Researcher: The target is a DUF1934 domain-containing protein: MQDGQENVLSTTGEAIIRGAQLFIRYEEREQGPQGEAQSVRTTLKIADHELKLIRHGAIESEQTFQAGRRLPGFYRSPYMQFNLSTDTRKLDIIRKGRSLQVSWEYGLYVYEELSGQFALSLHIQEEPTC

The starting minibinder is: PRVRIEQTATLLGEAPGLTPEEREGVRKLAWFLVFGQPPEPITPEEQIAAAEALRRKSEERRR

Modeller: All structures and outcomes here are computed, with a prediction rather than an assay deciding each verdict.

Researcher: Is Pro38Val worth making in the binder?

Modeller: Not for binding; no change is expected. Proline and valine alike only graze the target's Asn7 from this loop position. The starting design remains the reference, the best design so far, on which each round builds.

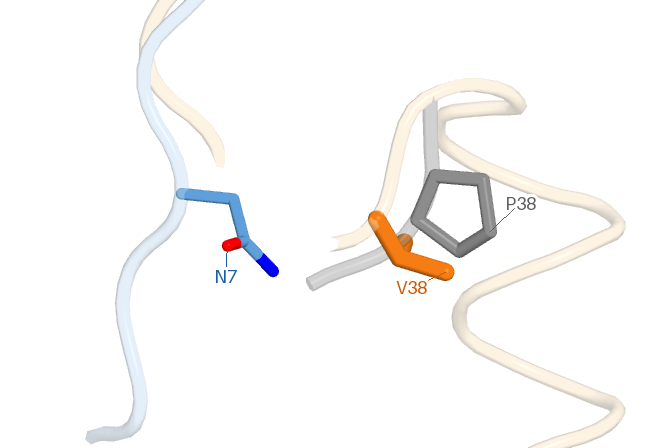
Pro38Val beside target Asn7, with the old side chain gray, the new one orange and the target blue. Here and below, any dashes link polar atoms that lie close in one sampled model; a bond that most other predictions lack is treated as absent in the text.

Researcher: True or false: Arg2Gln with Leu54Met would favor binding.

Modeller: False; predicted binding is unaffected, so neither is kept. In the binder's strand, Gln2 loses arginine's hydrogen bond to target Thr12 but preserves the backbone pairing with Glu127. In the second helix, Met54 retains leucine's contacts with target Val110 and Glu113 and adds Ser115, plausibly doing the same hydrophobic job.

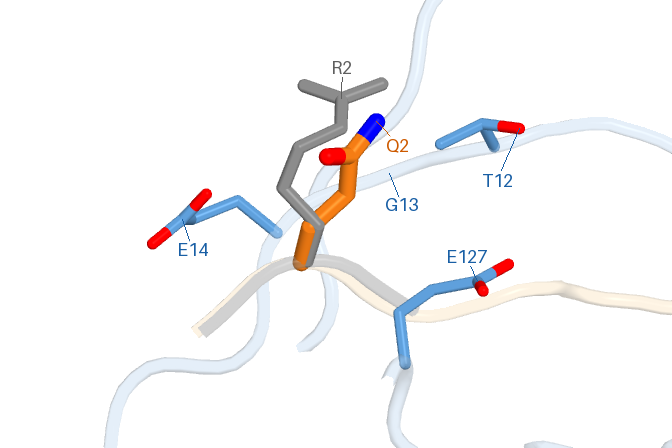
Arg2Gln with target Thr12, Gly13, Glu14 and Glu127.

Researcher: How does Arg4Ala alter the way the binder recognises the target?

Modeller: Predicted recognition is unchanged, and the reference stands. This strand residue pairs with target Gln125 through its backbone, which alanine can do as well as arginine.

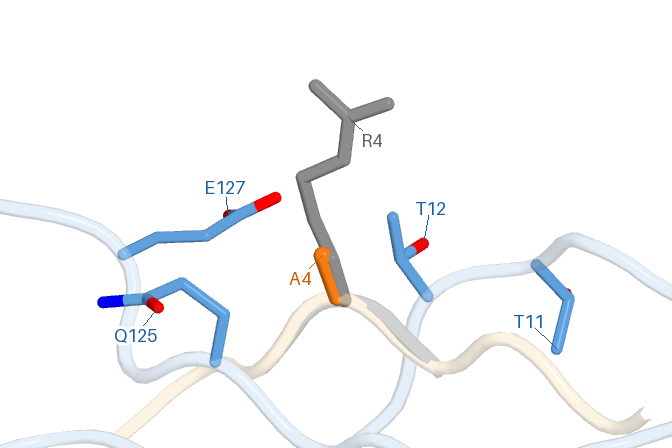
Arg4Ala with target Thr11, Thr12, Gln125 and Glu127.

Researcher: Arg61Pro would impair recognition. True?

Modeller: Not true; modelled recognition stays steady. Proline gives up a salt bridge to target Glu113, and binder Ser58 loses its hydrogen bond to the backbone of target Tyr111. These bonds near the end of the second helix seem dispensable. With nothing gained, Arg61 stays.

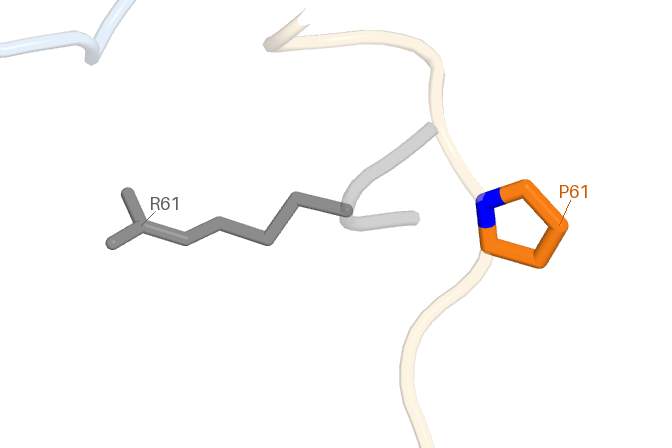
Arg61Pro, with the old binder laid onto the new pose and no target residue near enough to draw.

Researcher: Would Val26Asn be worthwhile?

Modeller: Probably not; binding is predicted to fall. Val26, in the binder's first helix, rests against target Ser115. Asparagine adds hydrogen bonds to that serine, but binder Ala30 loses contact with it. The new bonds may not repay the cost of stripping water from an amide, and asparagine suits helices poorly. Valine stays.

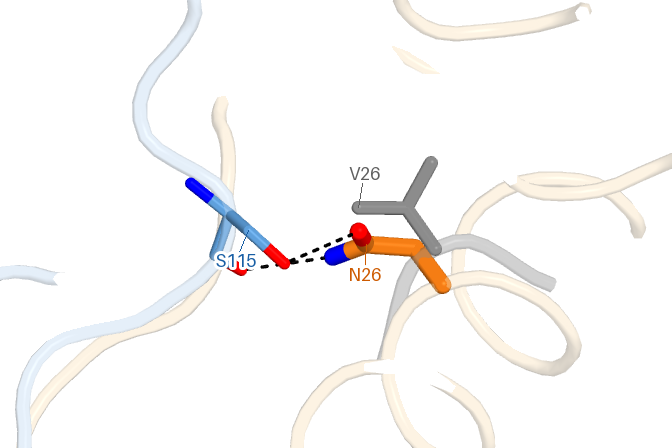
Val26Asn beside target Ser115.

Researcher: True or false: Val34Ile would favor binding relative to the reference.

Modeller: False; binding is expected to be unaffected, so it is dropped. At the end of the first helix, both residues touch target Phe118 and hydrogen-bond through their backbone to Arg55. Isoleucine trades target Leu120 for Tyr106, apparently an even exchange.

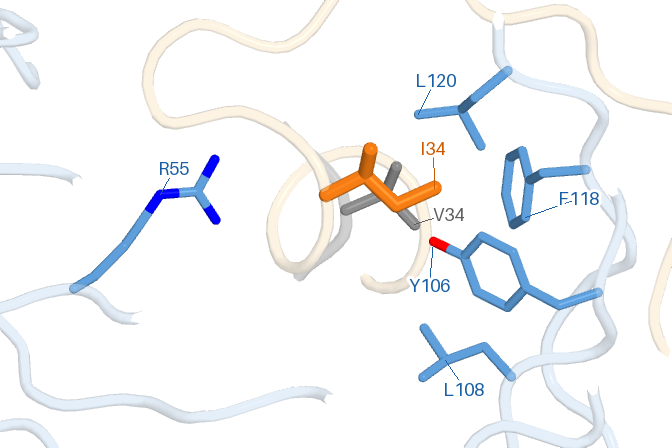
Val34Ile among target Arg55, Tyr106, Leu108, Phe118 and Leu120.

Researcher: What does Leu54His do to recognition?

Modeller: Predicted recognition worsens sharply. Histidine keeps leucine's target neighbours, Val110 and Glu113, and adds contact with Tyr111 and a hydrogen bond to Ser115. Elsewhere, binder Arg27 loses its bond to target Gln5. Since methionine is tolerated, this site probably prefers a pliable hydrophobic chain to a polar ring. The reference keeps leucine.

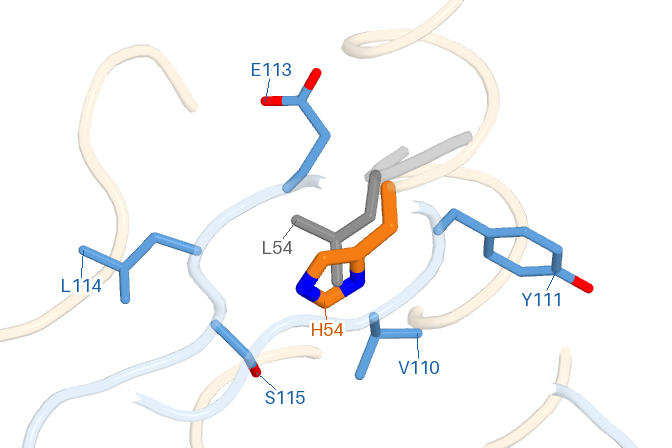
Leu54His with target Val110, Tyr111, Glu113, Leu114 and Ser115.

Researcher: Gln7Leu with Phe32Lys would impair recognition. Is that true?

Modeller: No; recognition is predicted to improve, and this becomes the reference. Leu7 keeps the strand's backbone pairing with target Leu9 and offers a nonpolar side chain to Leu120 and Leu122, which glutamine also touches. In the first helix, Phe32 lies against target Glu30 and Tyr75, whereas lysine forms a salt bridge with Glu30 and a hydrogen bond to the Gln31 backbone. Both look like better chemical matches, but this round cannot divide the credit.

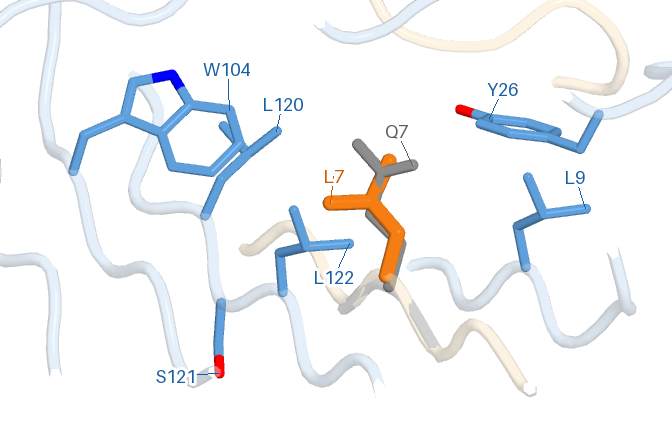
Gln7Leu with target Leu9, Tyr26, Trp104, Leu120 and Leu122.

Researcher: What about Leu29Phe? Is it worth it?

Modeller: Probably, yes. A gain in binding is predicted, and it joins the reference. Leu29, in the first helix, has no consistent target contact, while phenylalanine reaches the target's Met80, Phe82 and Val110. The larger ring probably covers a hydrophobic patch that leucine leaves open.

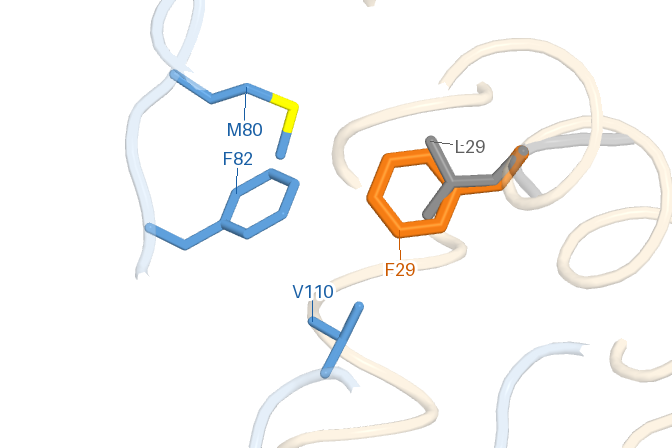
Leu29Phe with target Met80, Phe82 and Val110.

Researcher: True or false: Leu33Tyr would favor binding.

Modeller: False; it is predicted to disfavor binding, so leucine stays. Both residues meet target Tyr75, Phe82 and Leu108 from the first helix and make a backbone hydrogen bond to Gln63. However, binder Phe29 loses contact with target Met80, suggesting that the bulkier, more polar tyrosine disturbs the patch they share.

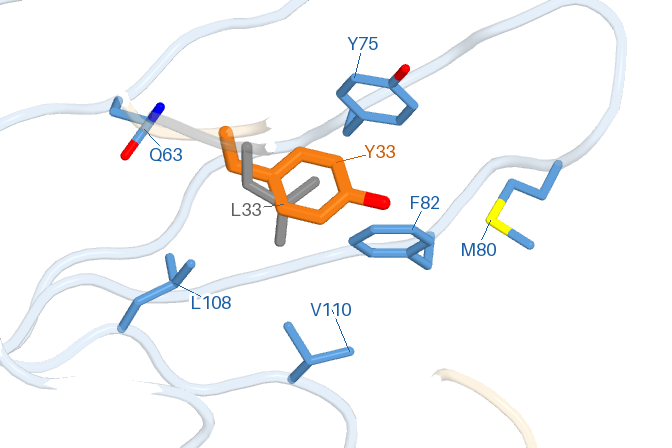
Leu33Tyr with target Gln63, Tyr75, Met80, Phe82 and Leu108.

Researcher: How does Arg27His change recognition?

Modeller: It becomes far worse in the prediction, and arginine stays. From the first helix, Arg27 hydrogen-bonds to target Gln5; the shorter histidine loses that bond and only brushes Ser115. Binder Gly13 also loses its backbone pairing with target Gln117, so arginine's reach may help secure that end of the strand.

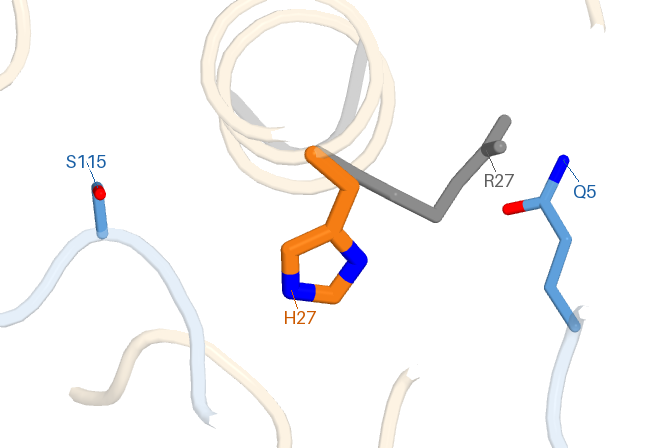
Arg27His with target Gln5 and Ser115.

Researcher: Phe29Leu with Phe35Leu would impair recognition. True?

Modeller: True, modelled recognition is impaired, and neither is kept. Leu29 gives up the target's Met80, Phe82 and Val110. In the loop, Leu35 touches target Asn7 as phenylalanine does and adds a backbone hydrogen bond to Arg55. Undoing the gain at position 29 could explain the decline, leaving the effect of Leu35 uncertain.

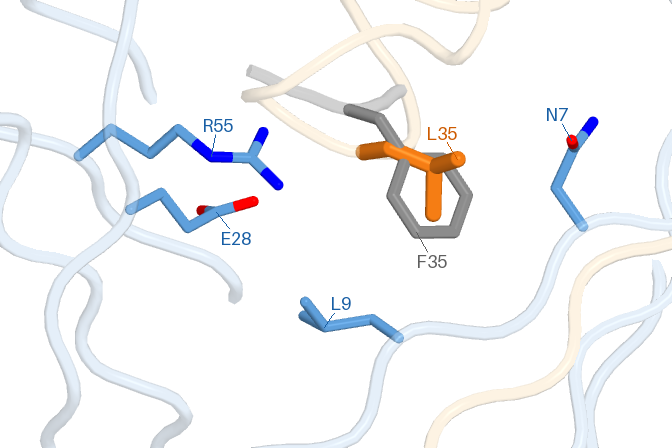
Phe35Leu with target Asn7, Leu9, Glu28 and Arg55.

Researcher: Is Leu7Gln with Phe29Leu worth making?

Modeller: Probably not; weaker binding is predicted, so the reference holds. Gln7 keeps the contacts with target Leu9, Leu120 and Leu122 and gains a hydrogen bond to Tyr26, while binder Leu29 again leaves the hydrophobic patch. That loss may be enough by itself, so leucine's value at position 7 remains unsettled.

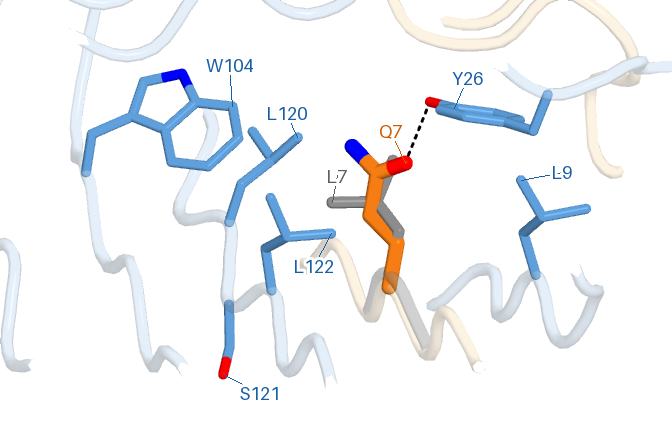
Leu7Gln with target Leu9, Tyr26, Trp104, Leu120 and Leu122.

Researcher: True or false: Phe29Trp would favor binding.

Modeller: False; computed binding is about the same, and phenylalanine stays. Tryptophan covers the same target residues, Met80, Phe82 and Val110, while binder Leu54 loses contact with Val110. Either aromatic seems large enough to reach the patch, with no reward for extra bulk.

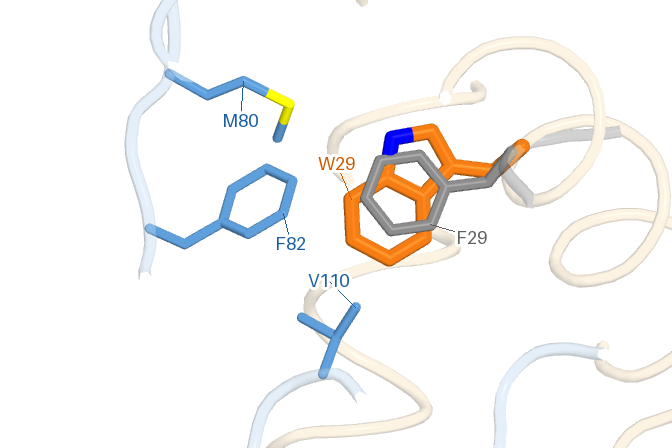
Phe29Trp with target Met80, Phe82 and Val110.

Researcher: How do Gly36Gln and Pro44Glu together affect recognition?

Modeller: No change is predicted, and neither is carried forward. In the loop, Gln36 keeps glycine's backbone hydrogen bond to target Glu28, leans on Glu28 and Val40, and hydrogen-bonds to Glu30. In the second helix, Glu44 touches target Tyr79 just as proline does. The contacts do not explain the lack of gain.

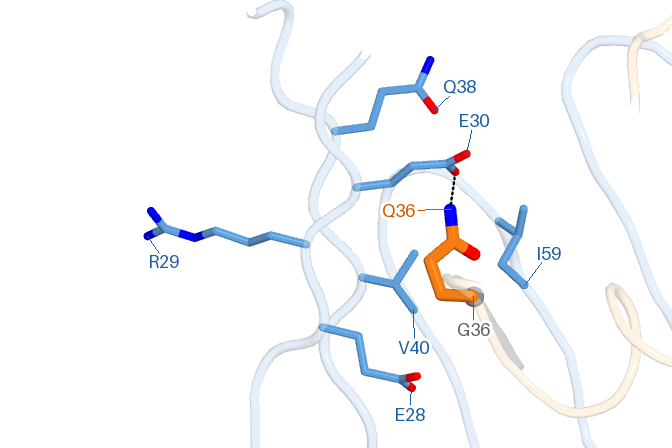
Gly36Gln with target Glu28, Arg29, Glu30 and Val40.

Researcher: Gly36Pro would impair recognition. Is that so?

Modeller: No; recognition is predicted to improve, giving a new reference. Proline loses the backbone hydrogen bond to target Glu28 but sets its ring against Glu28, Glu30, Val40 and Arg55. Glutamine also adds contacts here, without benefit in its paired round, so proline's shape or its stiffening of the loop may be what matters.

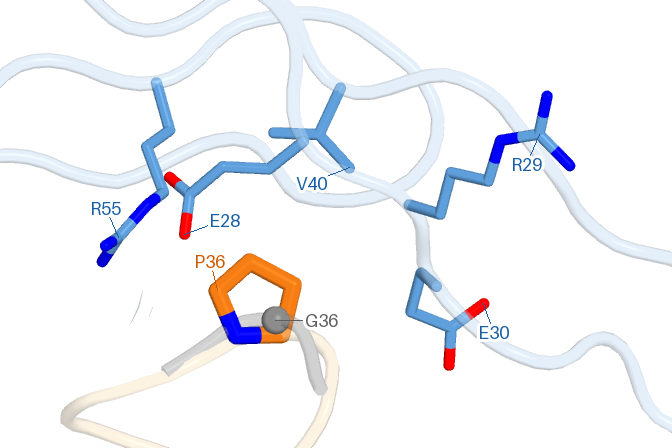
Gly36Pro with target Glu28, Arg29, Glu30, Val40 and Arg55.

Researcher: Would Pro41Arg be worth adding?

Modeller: Not for binding; no change is expected, and proline stays. This loop proline has no lasting target contact, and arginine only skims the target's Gln31 and Gly35, probably too lightly to matter.

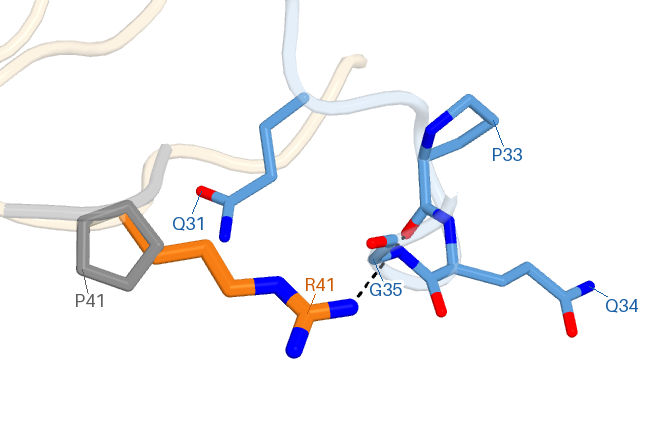
Pro41Arg with target Gln31, Pro33, Gln34 and Gly35.

Researcher: Which design is best overall?

Modeller: The one carrying the mutations Gln7Leu, Leu29Phe, Phe32Lys and Gly36Pro. It is predicted to bind far better than the start, with a confidently modelled interface: PRVRIELTATLLGEAPGLTPEEREGVRKFAWKLVFPQPPEPITPEEQIAAAEALRRKSEERRR

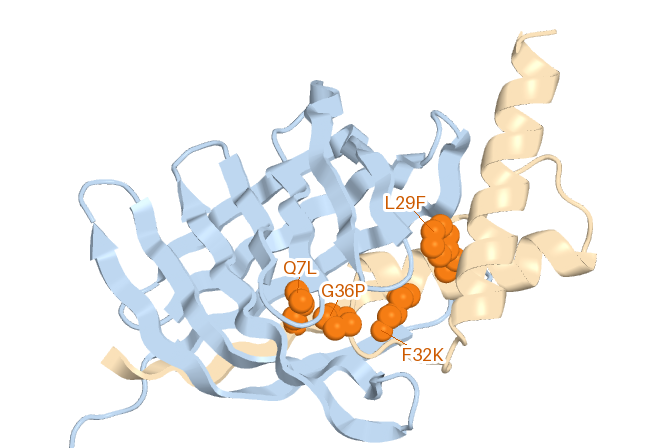
The final complex, with the target pale blue, the binder pale orange and the side chains that differ from the start as orange spheres.

Researcher: What does this target want from a binder?

Modeller: The predictions favor a strand, binder residues 1 to 13, whose backbone pairs with the target on both sides, along Gln5 to Ala15 and Gln117 to Glu127. The arginines at binder positions 2 and 4 appear replaceable. Leu7, facing target leucines, and Lys32, facing target Glu30, are favored as a pair.

In the binder's helices, they favor an aromatic at 29 for the target's Met80, Phe82 and Val110, leucine at 33, valine or isoleucine at 34, and leucine or methionine at 54. They also favor valine at 26, arginine at 27 to reach target Gln5, and proline in the loop at 36.

They disfavor histidine at 27 or 54 most strongly, and also asparagine at 26, tyrosine at 33 and a return to leucine at 29. Extra hydrogen bonds bring no predicted benefit where a polar residue replaces the hydrophobic one at 26 or 54, and the changes at 38, 41, 44 and 61 make little difference.